# Nanobody substitutions against a SleB domain-containing protein

The target is a cell wall hydrolase SleB domain-containing protein from Alphaproteobacteria, and the sequence used may be only one domain of it. The site spans a helical surface and neighbouring loops, mixing nonpolar and charged side chains.

Target sequence: MRVAKSKLQTAACIAAMALILTGCSMSGRHSELECMERAMYFESNRSSRDGMIAVGSVVMNRVNSNQFPDSVCGVVGQKGQFAKGILSSKMSSSALPRVQEAARAVLRGERHPLAGGAQFFHQAGYRFPYDNMHYVLVAGGNAFYEKRKSYLVTQPVPPQATEGITGR

Starting binder, a 117-residue nanobody (VHH): QVQLVESGGGLVQAGDSLRLSCAASGRTSSLISMGWFRQAPGKERERVASIITFIGETDYADSVKGRFTISRDNAKRTLYLQMNTLKPEDTAVYYCAAETSSGTYYWGQGTQVTVSS

The predicted pose of the binder on its target:
């Protein structure tokens, strides 16, 4: 189940860190690179570069927004937003080099061309009754969307899955 | 929305060292890279050194490799340029710059470095 689903506790999506937070993350002691790797590893199909870059694009869209924590580790470690154990579970798959390459690419500035301002995703194939979901792409087993006022939603249904855009 | 303030410039002799600082403020979380540029009289502005903020990878112009070191103190949100073995050819106004993921650049006011022979 995808941690970033808007179905989770509504309070979890609002910047719980509205307080003057210390600039140092004490949980996990992960580098910003490692936190990005973990988001891609645990939230996406690790054989899909498009899916991993899209997850990374969502993470960075959140970092760039004042509604979310202002670091990669802050966003990825935000309670209730991503896979349980995302900052502690072992990453032992043979796909790890592909994850590491995709994470570095996003941190150098790569974004999925179709991700736009998407700050949310859920497992592809699931349907939700909300009228504020503007879908932008399906990749790596996830459907990616922006939350919009309902009258601004022009794509309320996930598009057909697309792969190969970021990898050639 | 990002402000950059350089300091540390001055007049030095050839062979001396100098350290430039750039204090960053505002929405610095959106920055993907920071760097130092310089412009000598009658010449185009050139990149001297850069760093990818999230992963710490650095790059240098050939003319300064081995002599200059870029670094960043994340806690202080400060970018540094350590300039060793300065030459008269290094005389320029040095600018701190930062790039967002959207391609927007922010620039400091510049600090003069003058290296006399």
């Amino acid at each position: 189940m995808r941690v970033a689903k808007s179905k989770l506790q509504t309070a979890a999506c609002i910047a719980a860190m509205a307080l003057i937070l210390t600039g140092c993350s004490m949980s996990g002691r992960h580098s910003e690179l490692e936190c990005m790797e973990r988001a891609m590893y645990f939230e996406s199909n690790r054989s899909s570069r498009d899916g991993m870059i899209a997850v990374g694009s969502v993470v960075m869209n959140r970092v760039n927004s004042n509604q979310f924590p202002d670091s990669v580790c802050g966003v990825v470690g935000q309670k209730g937003q991503f896979a349980k154990g995302i900052l502690s579970s072992k990453m032992s798959s043979s796909a790890l080099p592909r994850v590491q390459e995709a994470a570095r690419a996003v941190l150098r500035g790569e974004r999925h061309p179709l991700a736009g301002g998407a700050q949310f995703f859920h497992q592809a194939g699931y349907r939700f009754p909300y009228d504020n979901m503007h879908y932008v792409l399906v990749a790596g087993g996830n459907a990616f969307y922006e939350k919009r006022k309902s009258y601004l939603v022009t794509q309320p249904v996930p598009p057909q899955a697309t792969e190969g855009i970021t990898g050639r | 929305q990002v402000q950059l303030v350089e300091s540390g410039g001055g007049l030095v002799q050839a062979g001396d060292s100098l350290r430039l600082s750039c204090a960053a403020s505002g929405r610095t979380s959106s920055l993907i890279s920071m760097g130092w540029f310089r412009q000598a009289p009658g010449k185009e502005r050139e990149r001297v050194a850069s760093i990818i903020t999230f992963i710490g990878e650095t790059d240098y112009a050939d003319s300064v490799k081995g002599r200059f070191t870029i670094s960043r103190d994340n806690a202080k949100r400060t970018l540094y340029l350590q300039m060793n073995t300065l030459k008269p050819e290094d005389t320029a106004v040095y600018y701190c710059a930062a790039e967002t993921s959207s391609g927007t650049y922010y620039w400091g006011q510049g600090t003069q470095v003058t290296v006399s022979s």

Numbering is sequential along each chain and follows no antibody scheme. At the start, the binder's CDR1 meets target Asp70 through Ser29, and its CDR3 hydrogen-bonds to target Asn64 through Ser101. In CDR2, Ile52, Phe54, Ile55 and Glu57 cover a target surface that includes Glu32, Leu33, Met60, Val72, Leu107 and Arg108.

Every structure and binding effect described here is a computational prediction, not a measurement. Each mutant is built from and compared with the current lead, initially the starting binder.

## 1. S29R and I32E

Introducing S29R and I32E is predicted to lower binding sharply. In the lead, binder Ser29 rests against target Asp70, while Ile32, also in CDR1, grazes target Leu107, Arg108, Gly109 and Arg111. The new charges look complementary to these neighbours, yet the mutant cannot be placed reliably, so nearby opposite charges are apparently not enough.

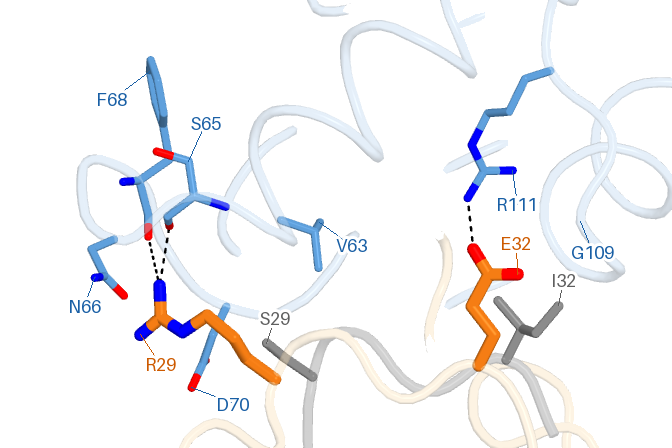
S29R and I32E near target Asp70, Gly109 and Arg111, with old side chains in gray, new ones in orange and target residues in blue. Here and below, any dashes link polar atoms that lie close in one sampled model; the text follows the consensus of the predictions, so the two can differ.

## 2. S29N and I52Y

For predicted binding, the combination of S29N and I52Y is beneficial. Binder Asn29 stays against target Asp70 and adds a hydrogen bond to it. Tyr52 lies against target Arg108 as isoleucine does, but an aromatic face may suit the flat guanidinium group better. Either could account for the gain, and this mutant becomes the current lead.

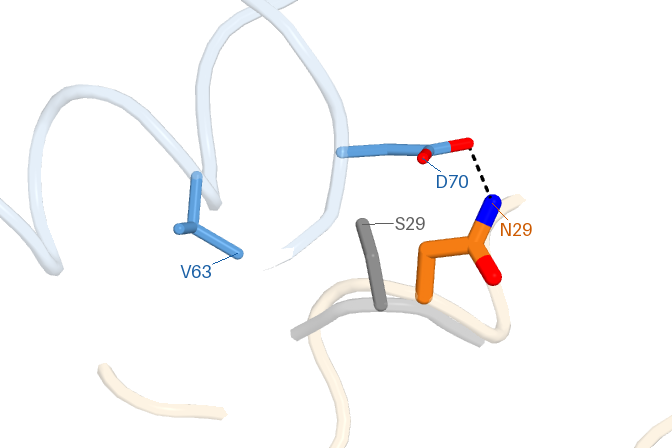
S29N with target Val63 and Asp70.

## 3. Y52M and E57M

Once Y52M and E57M are introduced, the modelled interaction weakens greatly. In the lead, binder Tyr52 covers target Arg108 and Glu57 forms salt bridges with Arg104 and Arg108. Methionine supplies neither a ring nor a charge, which may be why no dependable binding mode emerges.

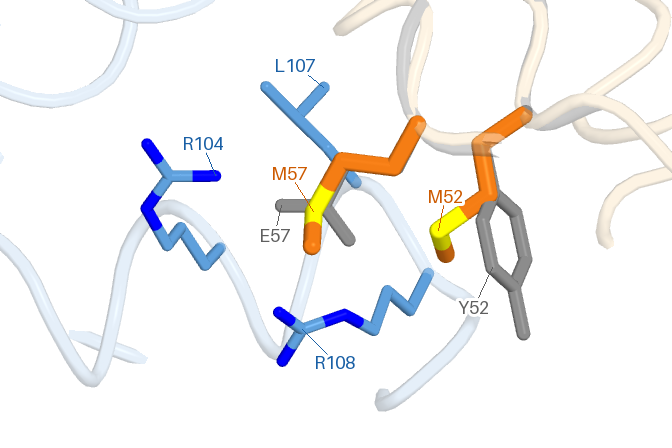
Y52M and E57M laid onto the earlier design's pose, near target Arg104, Leu107 and Arg108.

## 4. Y52V and F54L

The Y52V/F54L change hurts predicted binding. Binder Val52 still meets target Arg108, though with a smaller side chain. Phe54 spans target Glu32, Met60, Val72 and Leu107, whereas Leu54 retains only Leu107. Leucine seems too short to fill this patch, although valine may share the cost.

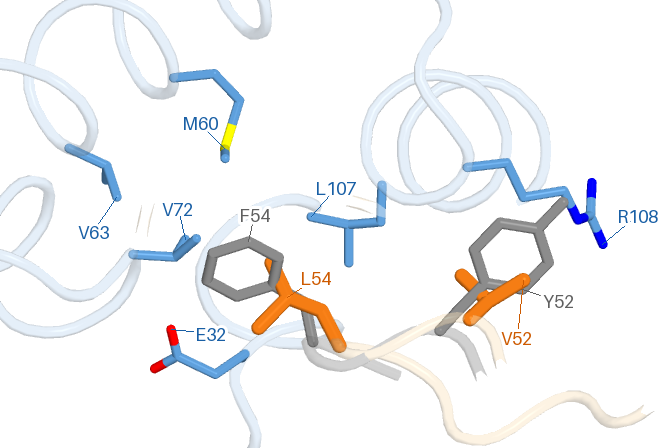
Y52V and F54L with target Glu32, Met60, Val72, Leu107 and Arg108.

## 5. N29P and I32Y

Per the model, binding after N29P and I32Y moves far downward, and the binder's position becomes uncertain. Proline cannot donate the hydrogen bond that binder Asn29 makes to target Asp70, and it constrains the CDR1 backbone. Tyrosine adds bulk where Ile32 only skims target residues around Arg108. Either might disturb the loop.

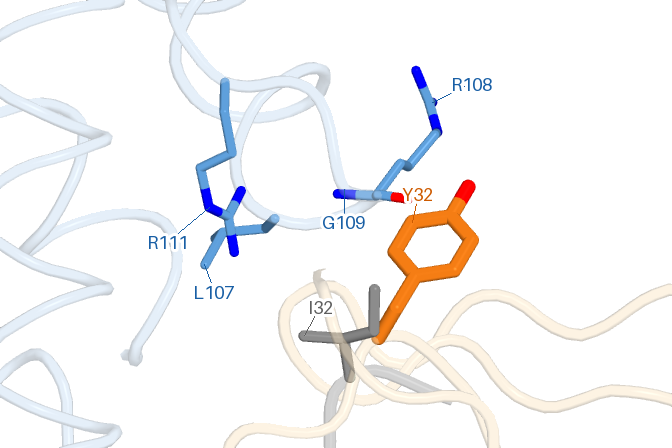
I32Y laid onto the earlier design's pose, beside target Leu107, Arg108, Gly109 and Arg111.

## 6. F54M and E57I

By the model's reckoning, the F54M/E57I mutant is a much weaker binder than the current lead. Binder Met54 keeps the phenylalanine's contacts with target Glu32, Val72 and Leu107, but loses Met60. Ile57 gives up the salt bridges to target Arg104 and Arg108 and merely brushes the latter. The missing charge is plausibly the larger cost.

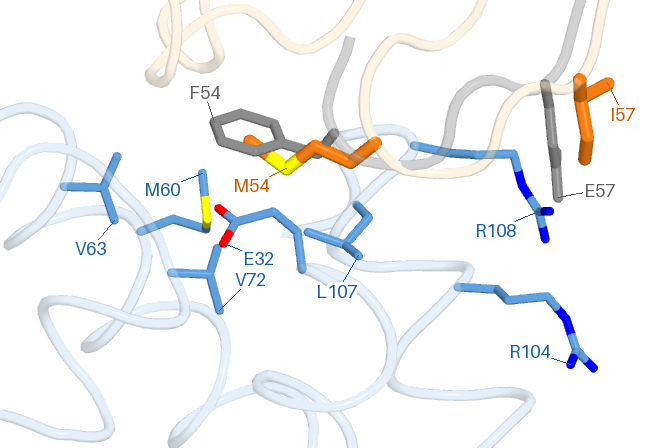
F54M and E57I with target Glu32, Met60, Val72, Arg104, Leu107 and Arg108.

## 7. F54L and E57D

Introducing F54L and E57D is expected to lower binding. Binder Asp57 preserves the salt bridges to target Arg104 and Arg108 despite its shorter reach. Leu54 again contacts only target Leu107, leaving Glu32, Met60 and Val72 behind. The resemblance to mutant 4 points toward the leucine, though it is never tested alone.

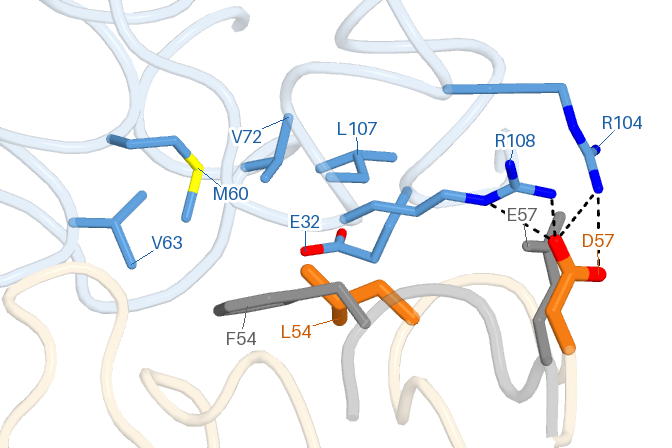
F54L and E57D with target Glu32, Met60, Val72, Arg104, Leu107 and Arg108.

## 8. S30E and E57V

For modelled binding, pairing S30E with E57V is very harmful, and no trustworthy complex results. Binder Ser30, which hydrogen-bonds to target Asn64 in the lead, becomes larger and charged. Valine at binder position 57 cannot pair with target Arg104 or Arg108. As in mutants 3 and 6, a large drop accompanies the removal of this acid.

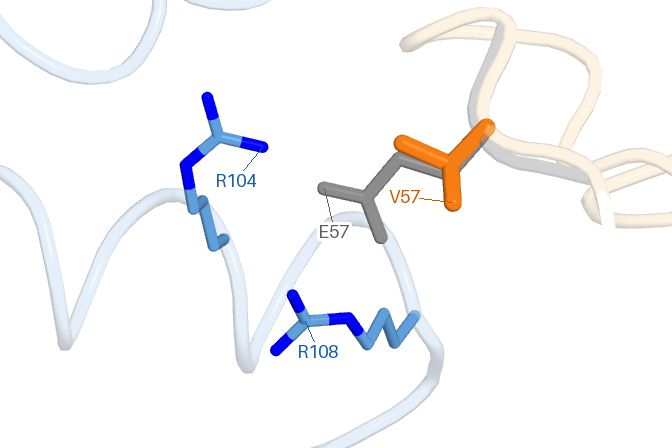
E57V laid onto the earlier design's pose, facing target Arg104 and Arg108.

## 9. S30I, F54R and S101I

Once S30I, F54R and S101I are introduced, the predicted interaction strengthens. Binder Arg54 loses target Val72 but still lies along Glu32, Met60 and Leu107, and it adds a salt bridge to Glu32. Its long stem appears to replace much of the ring's packing while its tip meets the acid.

Both replaced serines give up hydrogen bonds to target Asn64. Binder Ile30 makes only glancing contact with target Val63 and Asn64, but Ile101 nestles against Met60, Val63 and Asn64, a largely nonpolar surface. Elsewhere, binder Asn29 gains a hydrogen bond to the backbone of target Asp70, and Ile55 leaves target Leu33. The substitutions cannot be credited separately, and all three pass into the new lead.

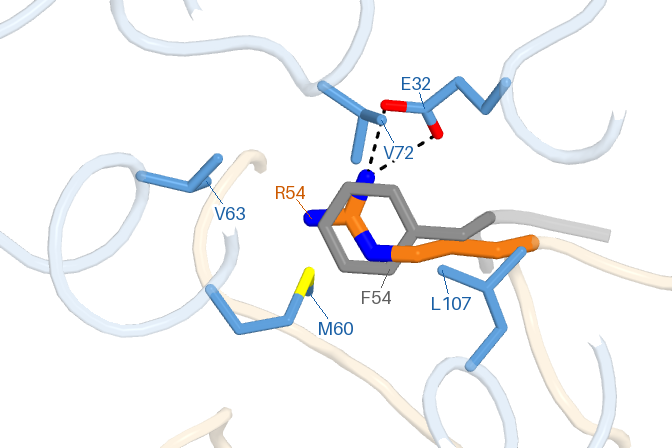
F54R with target Glu32, Met60, Val63, Val72 and Leu107.

## 10. N29G, E99R and I101L

The N29G/E99R/I101L change badly hurts predicted binding. Binder Gly29 loses the hydrogen bond and packing at target Asp70 and only skims Asn64. Binder position 99, in CDR3, has no lasting target contact as either glutamate or arginine. Leu101 leaves target Met60, Val63 and Asn64 for Gly109 and Arg111, suggesting that side-chain shape matters here as well as hydrophobicity.

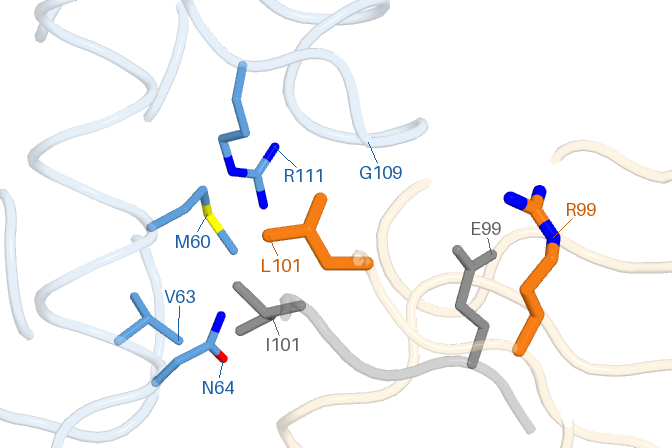
E99R and I101L with target Met60, Val63, Asn64, Gly109 and Arg111.

## 11. R27T and I55W

Per the model, binding after R27T and I55W moves steeply downward, with no credible placement on the target. In the lead, binder Arg27 reaches from CDR1 to hydrogen-bond with the backbone of target Asn64, and Ile55 sits against target Leu107 and Arg108. Threonine may be too short for the first role, and tryptophan too large for the second.

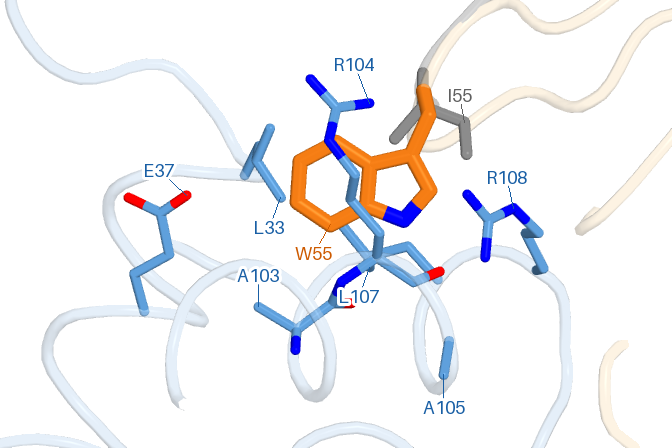
I55W laid onto the earlier design's pose, among target Leu33, Arg104, Leu107 and Arg108.

## 12. Y52F and I101L

By the model's reckoning, the Y52F/I101L mutant binds far more weakly than the current lead. Binder Phe52 keeps the contact with target Arg108, but Leu101 again moves from target Met60, Val63 and Asn64 to Gly109 and Arg111. Binder Asn29 switches its backbone hydrogen bond from target Asp70 to Val63, and Arg54 loses its packing against target Glu32. The leucine may be shifting the whole binder, though the missing tyrosine hydroxyl could also matter.

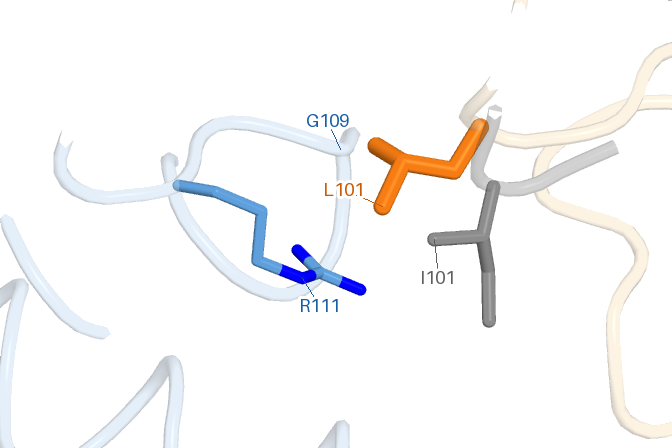
I101L beside target Gly109 and Arg111, with the old binder laid onto the new pose.

## 13. R27I, Y52S and I101V

Introducing R27I, Y52S and I101V is predicted to lower binding drastically. The binder loses the side chain that hydrogen-bonds to the backbone of target Asn64, the ring over Arg108, and some of the bulk facing Met60 and Val63. All three CDRs change at once and the resulting complex is unreliable, so the cause cannot be narrowed down.

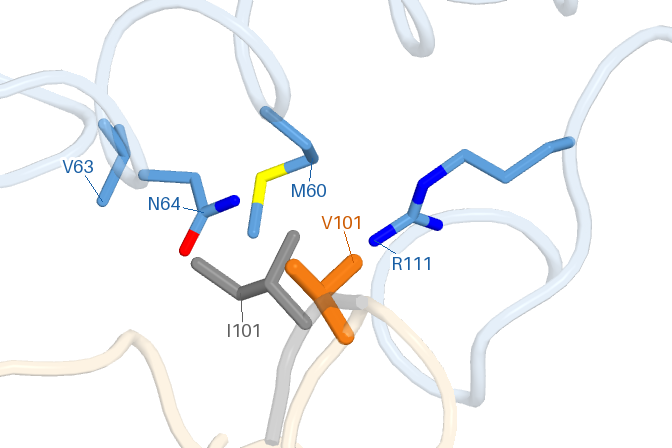
I101V laid onto the earlier design's pose, near target Met60, Val63, Asn64 and Arg111.

## 14. I30F and I32P

For computed binding, combining I30F with I32P is severely harmful, leaving no well-defined binding mode. In the lead, binder Ile30 just reaches target Val63 and Asn64, and Ile32 grazes the stretch around target Arg108. Such light contacts do not explain the loss. A bulky ring or a proline may instead distort CDR1.

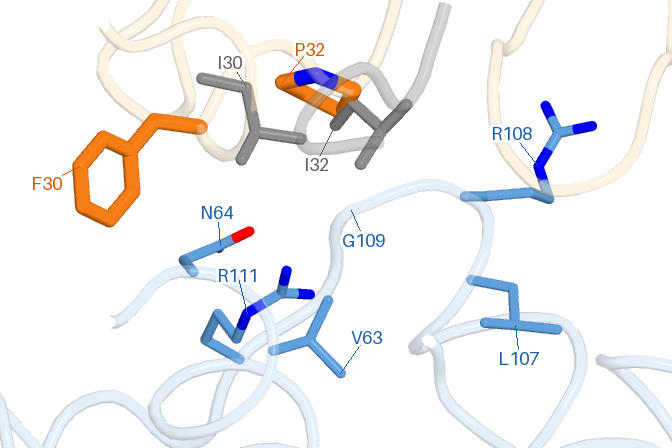
I30F and I32P near target Val63, Asn64, Leu107, Arg108, Gly109 and Arg111.

## 15. R27W and I55F

Once R27W and I55F are introduced, the modelled interaction weakens dramatically and the binder cannot be positioned with any certainty. Tryptophan lacks the flexible reach that binder Arg27 uses to meet the backbone of target Asn64. Phenylalanine may crowd target Leu107 and Arg108, where Ile55 fits. The same two positions change in mutant 11, so their effects remain entangled.

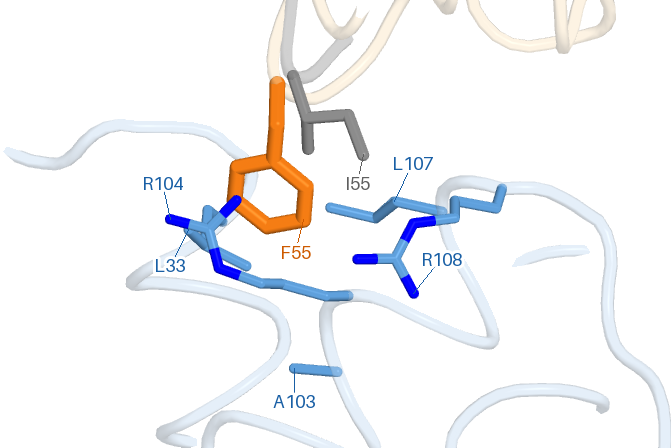
I55F laid onto the earlier design's pose, among target Leu33, Arg104, Leu107 and Arg108.

## 16. N29S and G56S

The N29S/G56S change helps predicted binding. Binder position 29 returns to serine, staying against target Asp70 but giving up the hydrogen bond to its backbone. Position 56, in CDR2, makes no persistent target contact before or after.

Elsewhere, binder Arg27 gains a hydrogen bond to target Asn66, Ile55 exchanges target Arg108 for Leu33, and Arg54 loses target Met60. The substituted residues' own contacts do not explain the gain, which may come from the loops settling differently. Both serines are carried into the new lead.

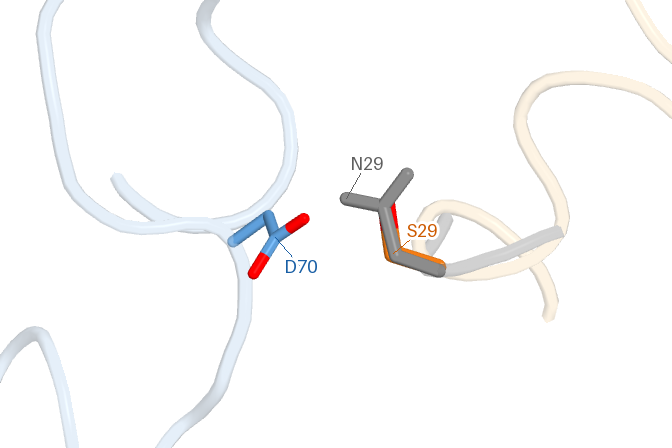
N29S beside target Asp70, with the old binder laid onto the new pose.

## 17. Y52F and I101L

Per the model, binding after Y52F and I101L, now relative to the updated lead, moves a long way downward. Binder Phe52 stays on target Arg108, while Leu101 once more trades target Met60, Val63 and Asn64 for Gly109 and Arg111. Binder Arg54 picks up target Met60 and Ile55 picks up Arg104, but Arg27 loses its hydrogen bond to target Asn66 and Ser29 leaves Asp70. The recurring displacement makes Leu101 the likelier cause.

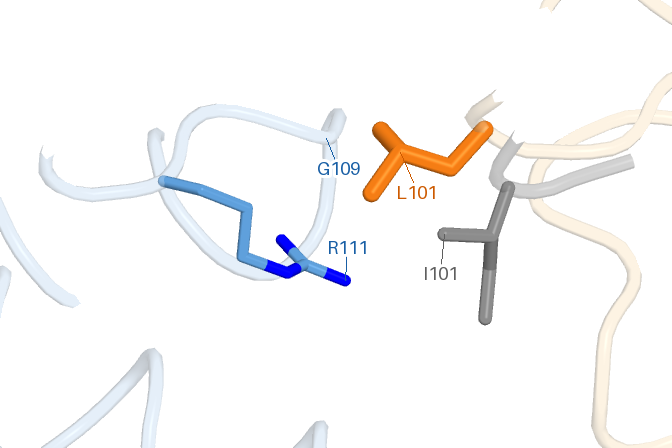
I101L near target Gly109 and Arg111, with the old binder laid onto the new pose.

## 18. I55D and E57P

By the model's reckoning, the I55D/E57P mutant is a far weaker binder than the current lead, and its placement is unresolved. Aspartate puts a charge where binder Ile55 meets the nonpolar target residues Leu33 and Leu107. Proline removes the salt bridges from Glu57 to target Arg104 and Arg108 and may bend CDR2. An acid two positions away does not seem to compensate.

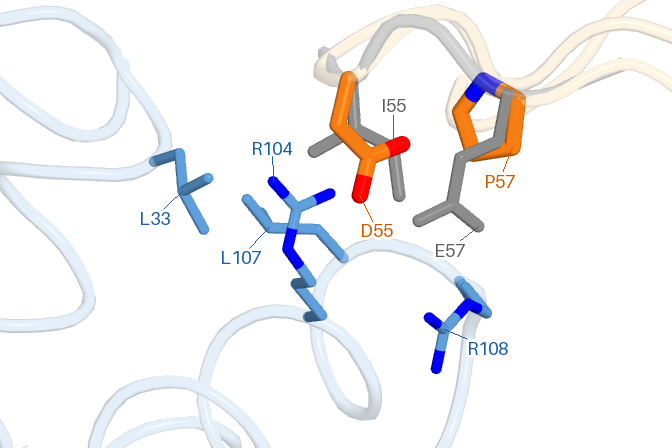
I55D and E57P laid onto the earlier design's pose, near target Leu33, Arg104, Leu107 and Arg108.

## The resulting design

Mutant 16 is the best design overall. It carries S30I, I52Y, F54R, G56S and S101I relative to the start. Its interface is modelled with confidence, and it is predicted to bind far better than the starting nanobody.

Final sequence: QVQLVESGGGLVQAGDSLRLSCAASGRTSILISMGWFRQAPGKERERVASIYTRISETDYADSVKGRFTISRDNAKRTLYLQMNTLKPEDTAVYYCAAETISGTYYWGQGTQVTVSS

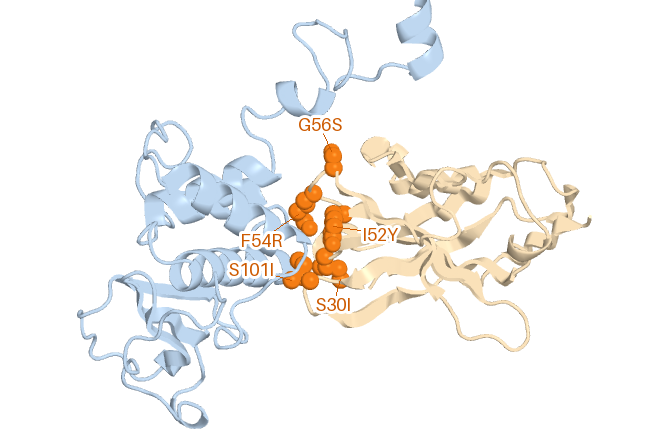
The whole final complex, with the target in pale blue, the binder in pale orange and side chains that differ from the start as orange spheres.

## What this target wants from a binder

Since substitutions are always tested in groups, preferences at single positions are inferences. In CDR2, the predictions favor an acid at binder position 57 facing target Arg104 and Arg108, and tyrosine at 52 against Arg108. Position 54 suits a side chain that reaches from target Leu107 to Glu32, with arginine adding a salt bridge. Position 55 suits isoleucine against target Leu33 and Leu107.

In CDR3, the predictions favor isoleucine at 101 against target Met60, Val63 and Asn64. In CDR1, they favor keeping Arg27, which hydrogen-bonds to target Asn66 and the backbones of Asn64 and Ser65, along with a small polar residue at 29 beside Asp70.

They argue against removing the acid at binder position 57, placing leucine at 54 or 101, and putting an aromatic or acidic residue at 55. They also disfavor prolines in CDR1 and replacing either Arg27 or the lightly engaged Ile32.